# Mutating a minibinder against HspQ

HspQ is a small bacterial heat shock protein, and here it was the target for a 91-residue minibinder.

Target sequence: MKERVAKFSIGEVVRHKVFPFRGVIFDVDPEFANTEEWWNSIPAEVRPSKDQPFYHLLAENDENEYVAYVSEQNLVNDESGVPLRNEQIYQIFDMAPSGQFKPKMNFTH

Starting binder: MKKTTIEYKDYELELKDPGIYSDGVEGVTLTIKTLDEQNPLIANLTVNKKTGKYAFIVVFDNGRLVKAGEVLSPEFIEELVEKALELLEKQ

A model of the two together, with the target as the first chain:
């Protein structure tokens, strides 16, 4: 198993390259760690490599807030500066003056 | 927003249908919140719309990310999956 250097970190705001949603990273897998059934549910034409970091997001689109699991190849930094609506973000993160989210002290208890 | 909210046992359940999310998977999210604000637990359960199968669950206990098995029994998680599918059928 090769270790991969993750492009993004916990607390960064990212958005999906293809689908209209964005979120804050709260956990990172160094490679795909979900089920084979999840893998096969990704449309074949957009299915990413398993051999890359996958990120857990507290995410939102225009209508809803949810948790997403997204490959590194499909993410970019979200530099929009638009405030995130997902309330769960503010329950587990503090926002630094830079606009980056920092996990609260009890996050990793 | 396409949301359905109910109370179930000691929790408020909210089903949210974002349509397509993640890397193109069609899914729904059931958000589960304790009704007791003094001991807040929030869980997010994701169900695959096409297969009807549970995909993953993320649990925050008083703002701390925890393993689901520490705070929710496997039997109750199965109940929540069934409830999510039931609510999805009503939409």

The site on HspQ centred on strands carrying F26, H56, Y66, V67 and Y69. Around them lay a polar cluster of H16, S71 and N74, a helix bearing W38, and another bearing Q88 and I92. The binder met this surface with its own strands and loops.

Every structure and binding effect below came from a computer model, so treat them as plausible guesses, not measurements. Each mutant was built from and compared with the reference, the best design up to that point.

## D17A and I20L

With D17A and I20L in place, predicted binding was weaker than for the starting design. Binder position 17, on a strand, still only grazed the target's N64, and loop position 20 still rested against the target's F19. The losses were nearby, including hydrogen bonds from binder K16 and S22 to target E65 and H16. The segment may have shifted, though neither mutation could be blamed alone.

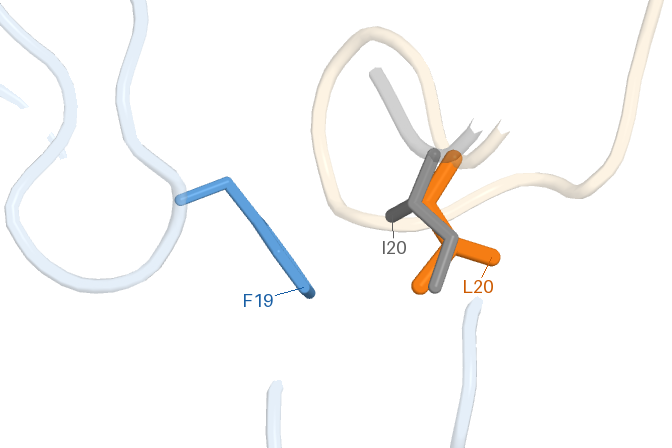
I20L beside the target's F19, with the old side chain in gray, the new one in orange and the target in blue. Throughout, dashed lines are the polar contacts of just the one model drawn; the discussion ignores those that don't recur across predictions.

## P18E

Given P18E, the binder was expected to bind far worse. The loop proline had lain against the target's Y66, whereas the mutant adopted a different pose, its glutamate merely brushing target A96, P97, S98 and Q100. Proline restricts the backbone and may have held the loop in a shape that suited the site.

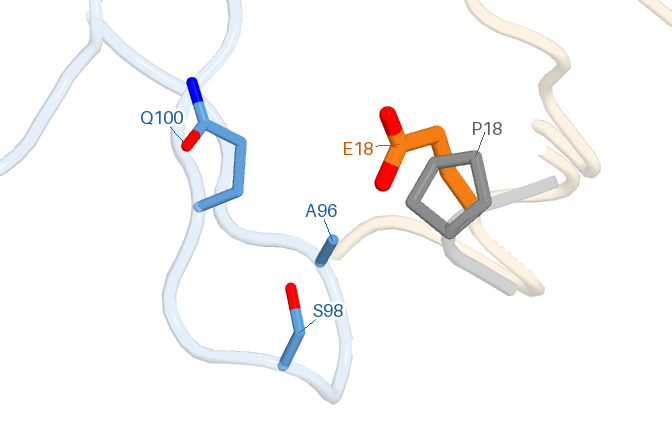
P18E with target A96, S98 and Q100, the reference binder superimposed on the mutant's pose.

## K16R

For predicted binding, K16R made little difference, and the reference kept its lysine. That strand residue had touched target N64 and hydrogen-bonded to the backbone of target E65. Arginine formed a salt bridge with E65 instead, apparently an even trade between long, positively charged side chains.

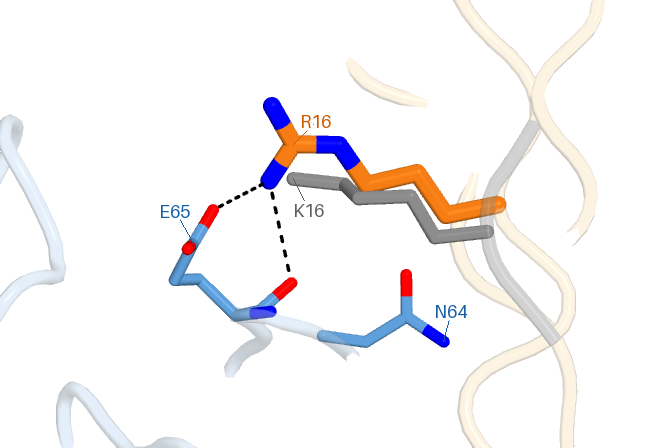
K16R with the target's N64 and E65.

## F60L

In the F60L mutant, modelled binding was weaker than in the reference. From its strand, the phenylalanine had reached the target's F26, L58 and I92. Leucine kept I92 and picked up target Q88 but lost F26 and L58, suggesting that this hydrophobic patch was better covered by a broad aromatic ring.

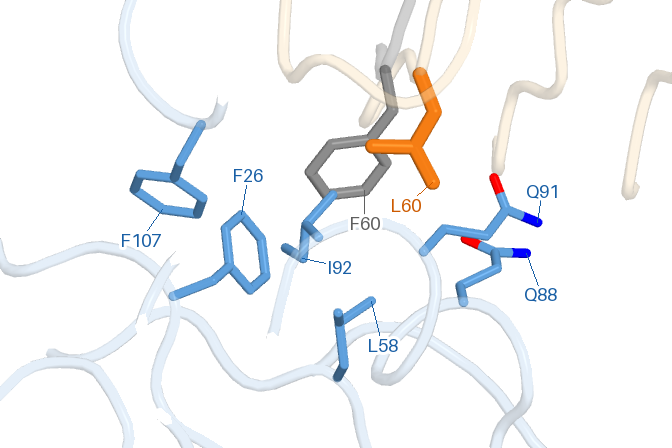
F60L among the target's F26, L58, Q88, Q91, I92 and F107.

## P18L

As for P18L, the binder ended up with far worse predicted binding. Proline had sat against the target's Y66, but the mutant could not be placed reliably, leaving no new contacts to read. Since a greasy replacement fared poorly, as a charged one had, proline's shape and rigidity probably mattered here.

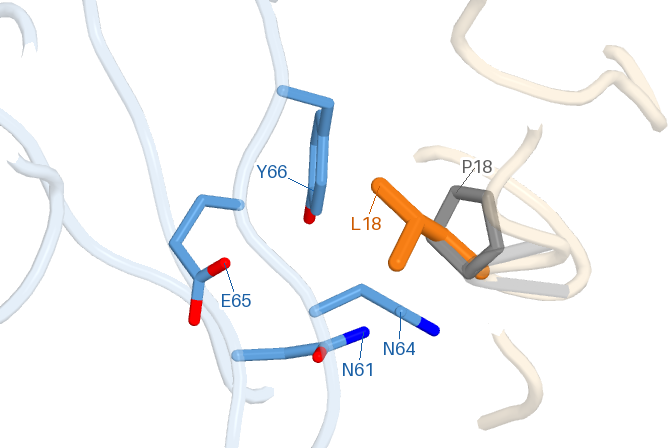
P18L superimposed on the reference pose, with target N61, N64, E65 and Y66.

## G24S and N44S

With G24S and N44S together, computed binding fell below that of the reference. In the binder's loop, S24 settled against target P43, which glycine had only skimmed. On the strand, S44 kept its contact with target V67 but lacked asparagine's hydrogen bond to target Q88. Serine may have been too short, although losing the flexible glycine could also have contributed.

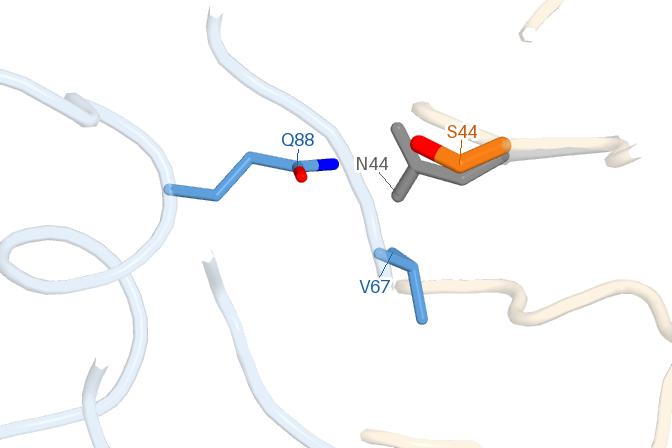
N44S with the target's V67 and Q88.

## T31K

A binder given T31K was predicted to bind about as well as before, and the mutation was not kept. Threonine and lysine alike made only glancing contact with the target's Q88, so this strand position seemed peripheral enough to tolerate a longer, charged side chain.

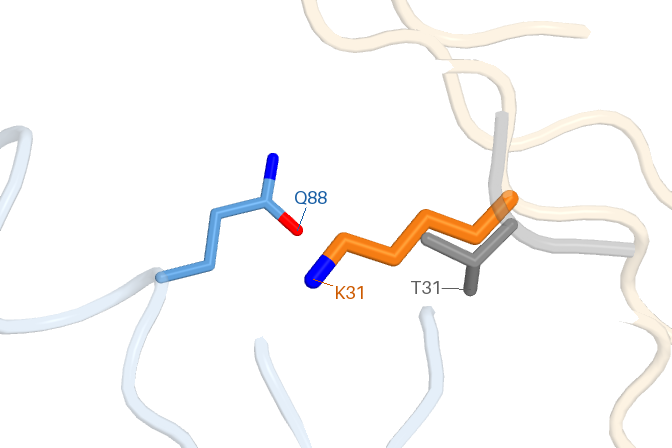
T31K beside the target's Q88.

## K16Y and G63W

For modelled binding, combining K16Y and G63W was harmful. Tyrosine stayed against target N64 but gave up lysine's hydrogen bond to the backbone of target E65. Tryptophan leaned on target Q91, which the loop glycine had hardly reached, while binder N44 and T51 lost their hydrogen bonds to target Q88 and E37. Added bulk at either position might have unsettled the fit.

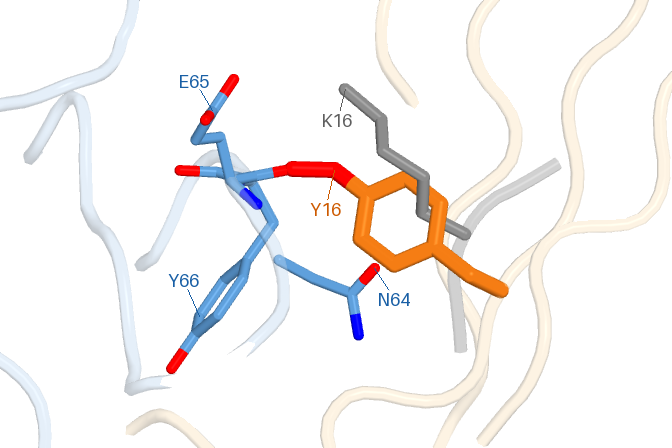
K16Y with the target's N64, E65 and Y66.

## Y21P

In the Y21P mutant, predicted binding was stronger, and this design became the reference. Proline touched the target's Y66 as tyrosine had, and binder L65 gained a contact with target D27. Those contacts explained little, but proline may have stiffened the loop in a useful conformation.

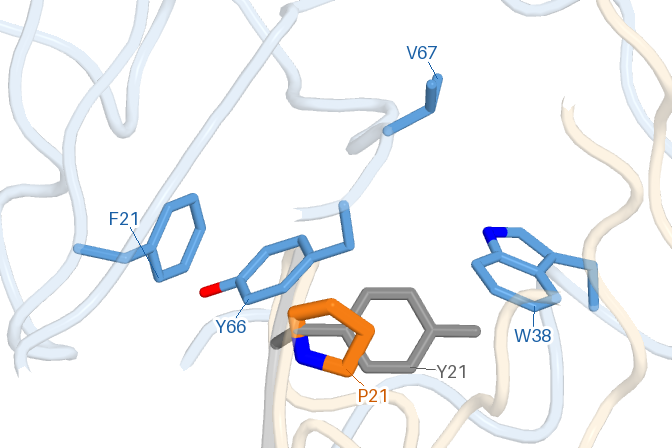
Y21P with the target's F21, W38, Y66 and V67.

## D23L

As for D23L, computed binding came out far worse than for the new reference. The loop aspartate had hydrogen-bonded to target H16, S71 and N74, and to the backbone of S71. Leucine, whose side chain cannot make such bonds, lay against target W38, I42, F54 and Y69. Hydrophobic contact was apparently a poor substitute for that polar network.

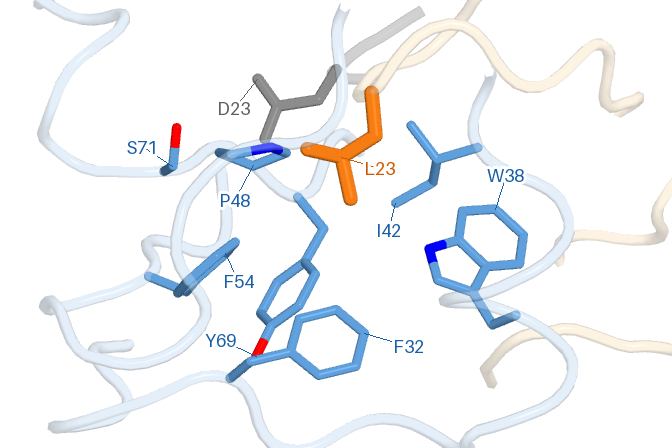
D23L among the target's F32, W38, I42, P48, F54, Y69 and S71.

## V58N

With V58N in place, modelled binding was stronger, and the mutation joined Y21P in the reference. Asparagine preserved this strand position's contact with target F26 and added a hydrogen bond to target H56. Elsewhere, binder T29 gained a hydrogen bond to the backbone of target V67, while binder N62 lost one to target N106. A small amide probably suited a spot where aromatic surface bordered a polar partner.

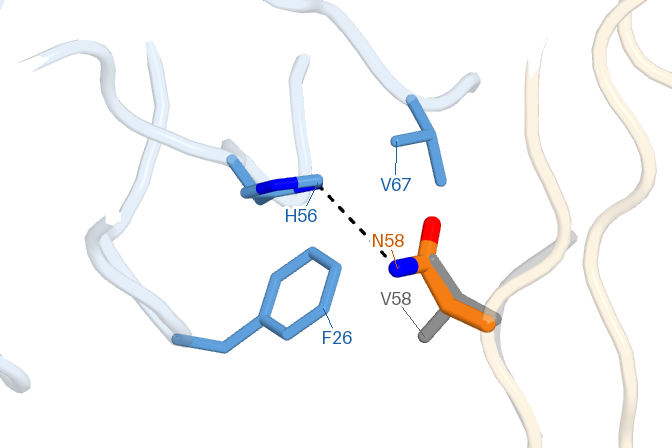
V58N with the target's F26, H56 and V67.

## F56I

Given F56I, the binder was expected to bind far worse. The strand phenylalanine had rested on target V67 and Y69, and with isoleucine no dependable binding arrangement emerged. Isoleucine branches close to the backbone and may have fitted badly, but there were no contacts to confirm this.

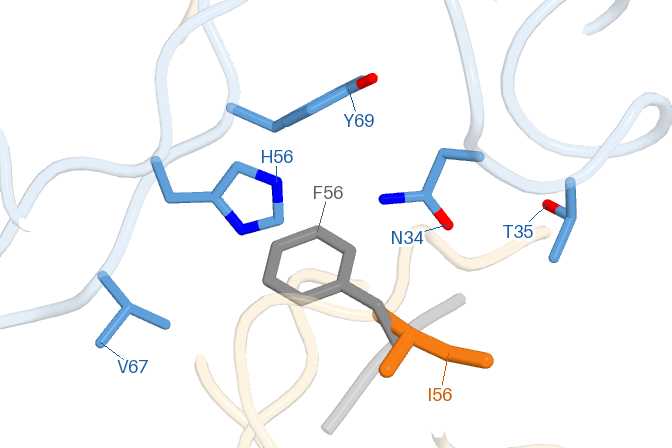
F56I with the target's N34, T35, H56, V67 and Y69.

## N44Q

For predicted binding, N44Q was very harmful. Like asparagine, glutamine touched target V67 and hydrogen-bonded to target Q88, so the local contacts did not explain the drop. Its extra length may have nudged the binder out of position: among other shifts, binder K3 lost its salt bridge to target E65, and binder D17 its backbone hydrogen bond to target N64.

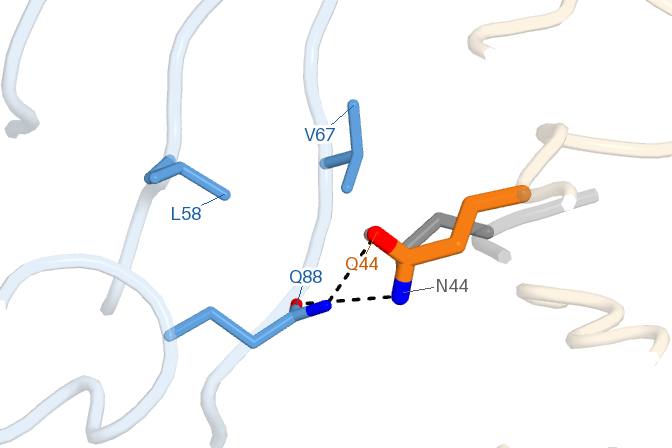
N44Q with the target's L58, V67 and Q88.

## D23H and N58V

In the mutant carrying D23H and N58V, computed binding was far weaker than in the reference. Histidine exchanged aspartate's polar network for a hydrogen bond to the backbone of target Y69, and the return to valine removed the bond to target H56. Both mutations plausibly contributed, given the earlier results at these positions, but their shares could not be separated.

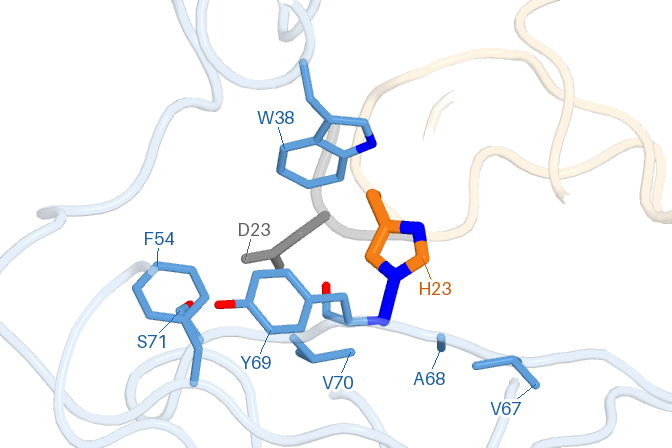
D23H among the target's W38, F54, V67, A68, Y69, V70 and S71.

## Y54Q and F56N

As for Y54Q with F56N, the binder ended up with better predicted binding, and both were carried forward. Loop position 54 only brushed target T35, before and after. Binder position 56 left target V67 and Y69 for target N34, hydrogen-bonding to it through both side chain and backbone. These bonds offered a plausible explanation, since isoleucine's side chain had no such option, but neither mutation was tested alone.

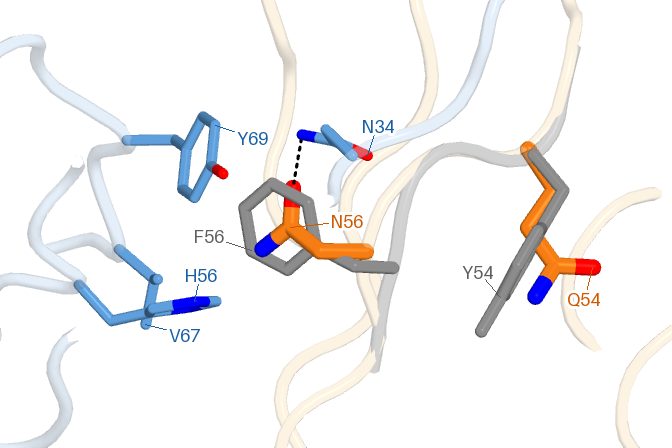
F56N and Y54Q with the target's N34, H56, V67 and Y69.

## N44S and Q54T

With N44S and Q54T in place, modelled binding was far weaker than for the reference. Serine again kept target V67 and lost the hydrogen bond to target Q88, while threonine had no consistent contact where glutamine had grazed target T35. The salt bridge from binder K3 to target E65 also went, and binder I20 moved from target P20 and F21 to F19. Earlier mutants made position 44 a suspect, without clearing Q54T.

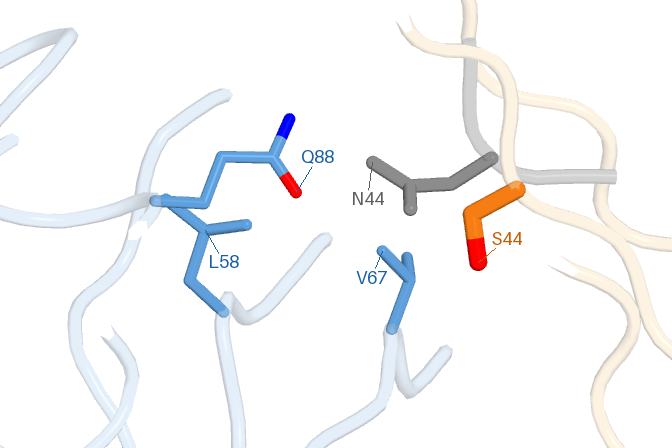
N44S with the target's L58, V67 and Q88.

## The final design

The best design carried Y21P, Y54Q, F56N and V58N. It was predicted to bind far better than the starting binder, with a confidently modelled interface.

Final binder: MKKTTIEYKDYELELKDPGIPSDGVEGVTLTIKTLDEQNPLIANLTVNKKTGKQANINVFDNGRLVKAGEVLSPEFIEELVEKALELLEKQ

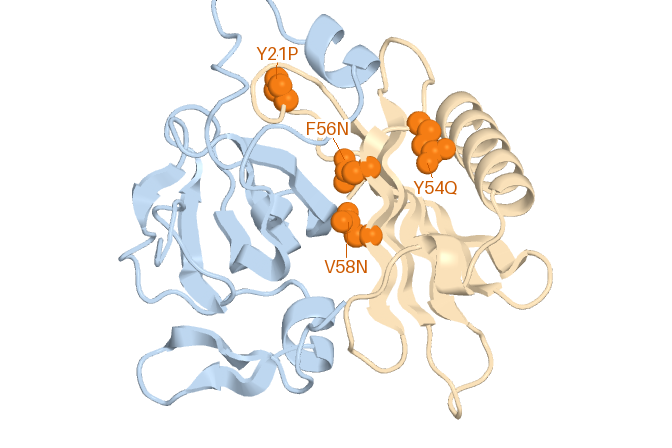
The whole final complex, with the target in pale blue, the binder in pale orange and the side chains changed from the start as orange spheres.

## What HspQ wants from a binder

The predictions favored short polar side chains placed within reach of specific partners. On the binder, that meant aspartate at 23 for the target's H16, S71 and N74, asparagine at 44 for its Q88, and asparagine at 58 for its H56. Asparagine at 56, facing target N34, was favored in the company of glutamine at 54. The predictions also preferred an aromatic ring at binder position 60, over target F26 and I92, and prolines at 18 and 21, probably to shape the loop.

Arginine at binder position 16 and lysine at 31 were tolerated. The changes to avoid, by these predictions, were replacing the binder's P18 or D23, lengthening or probably shortening N44, shrinking F60 to leucine, and putting isoleucine at 56.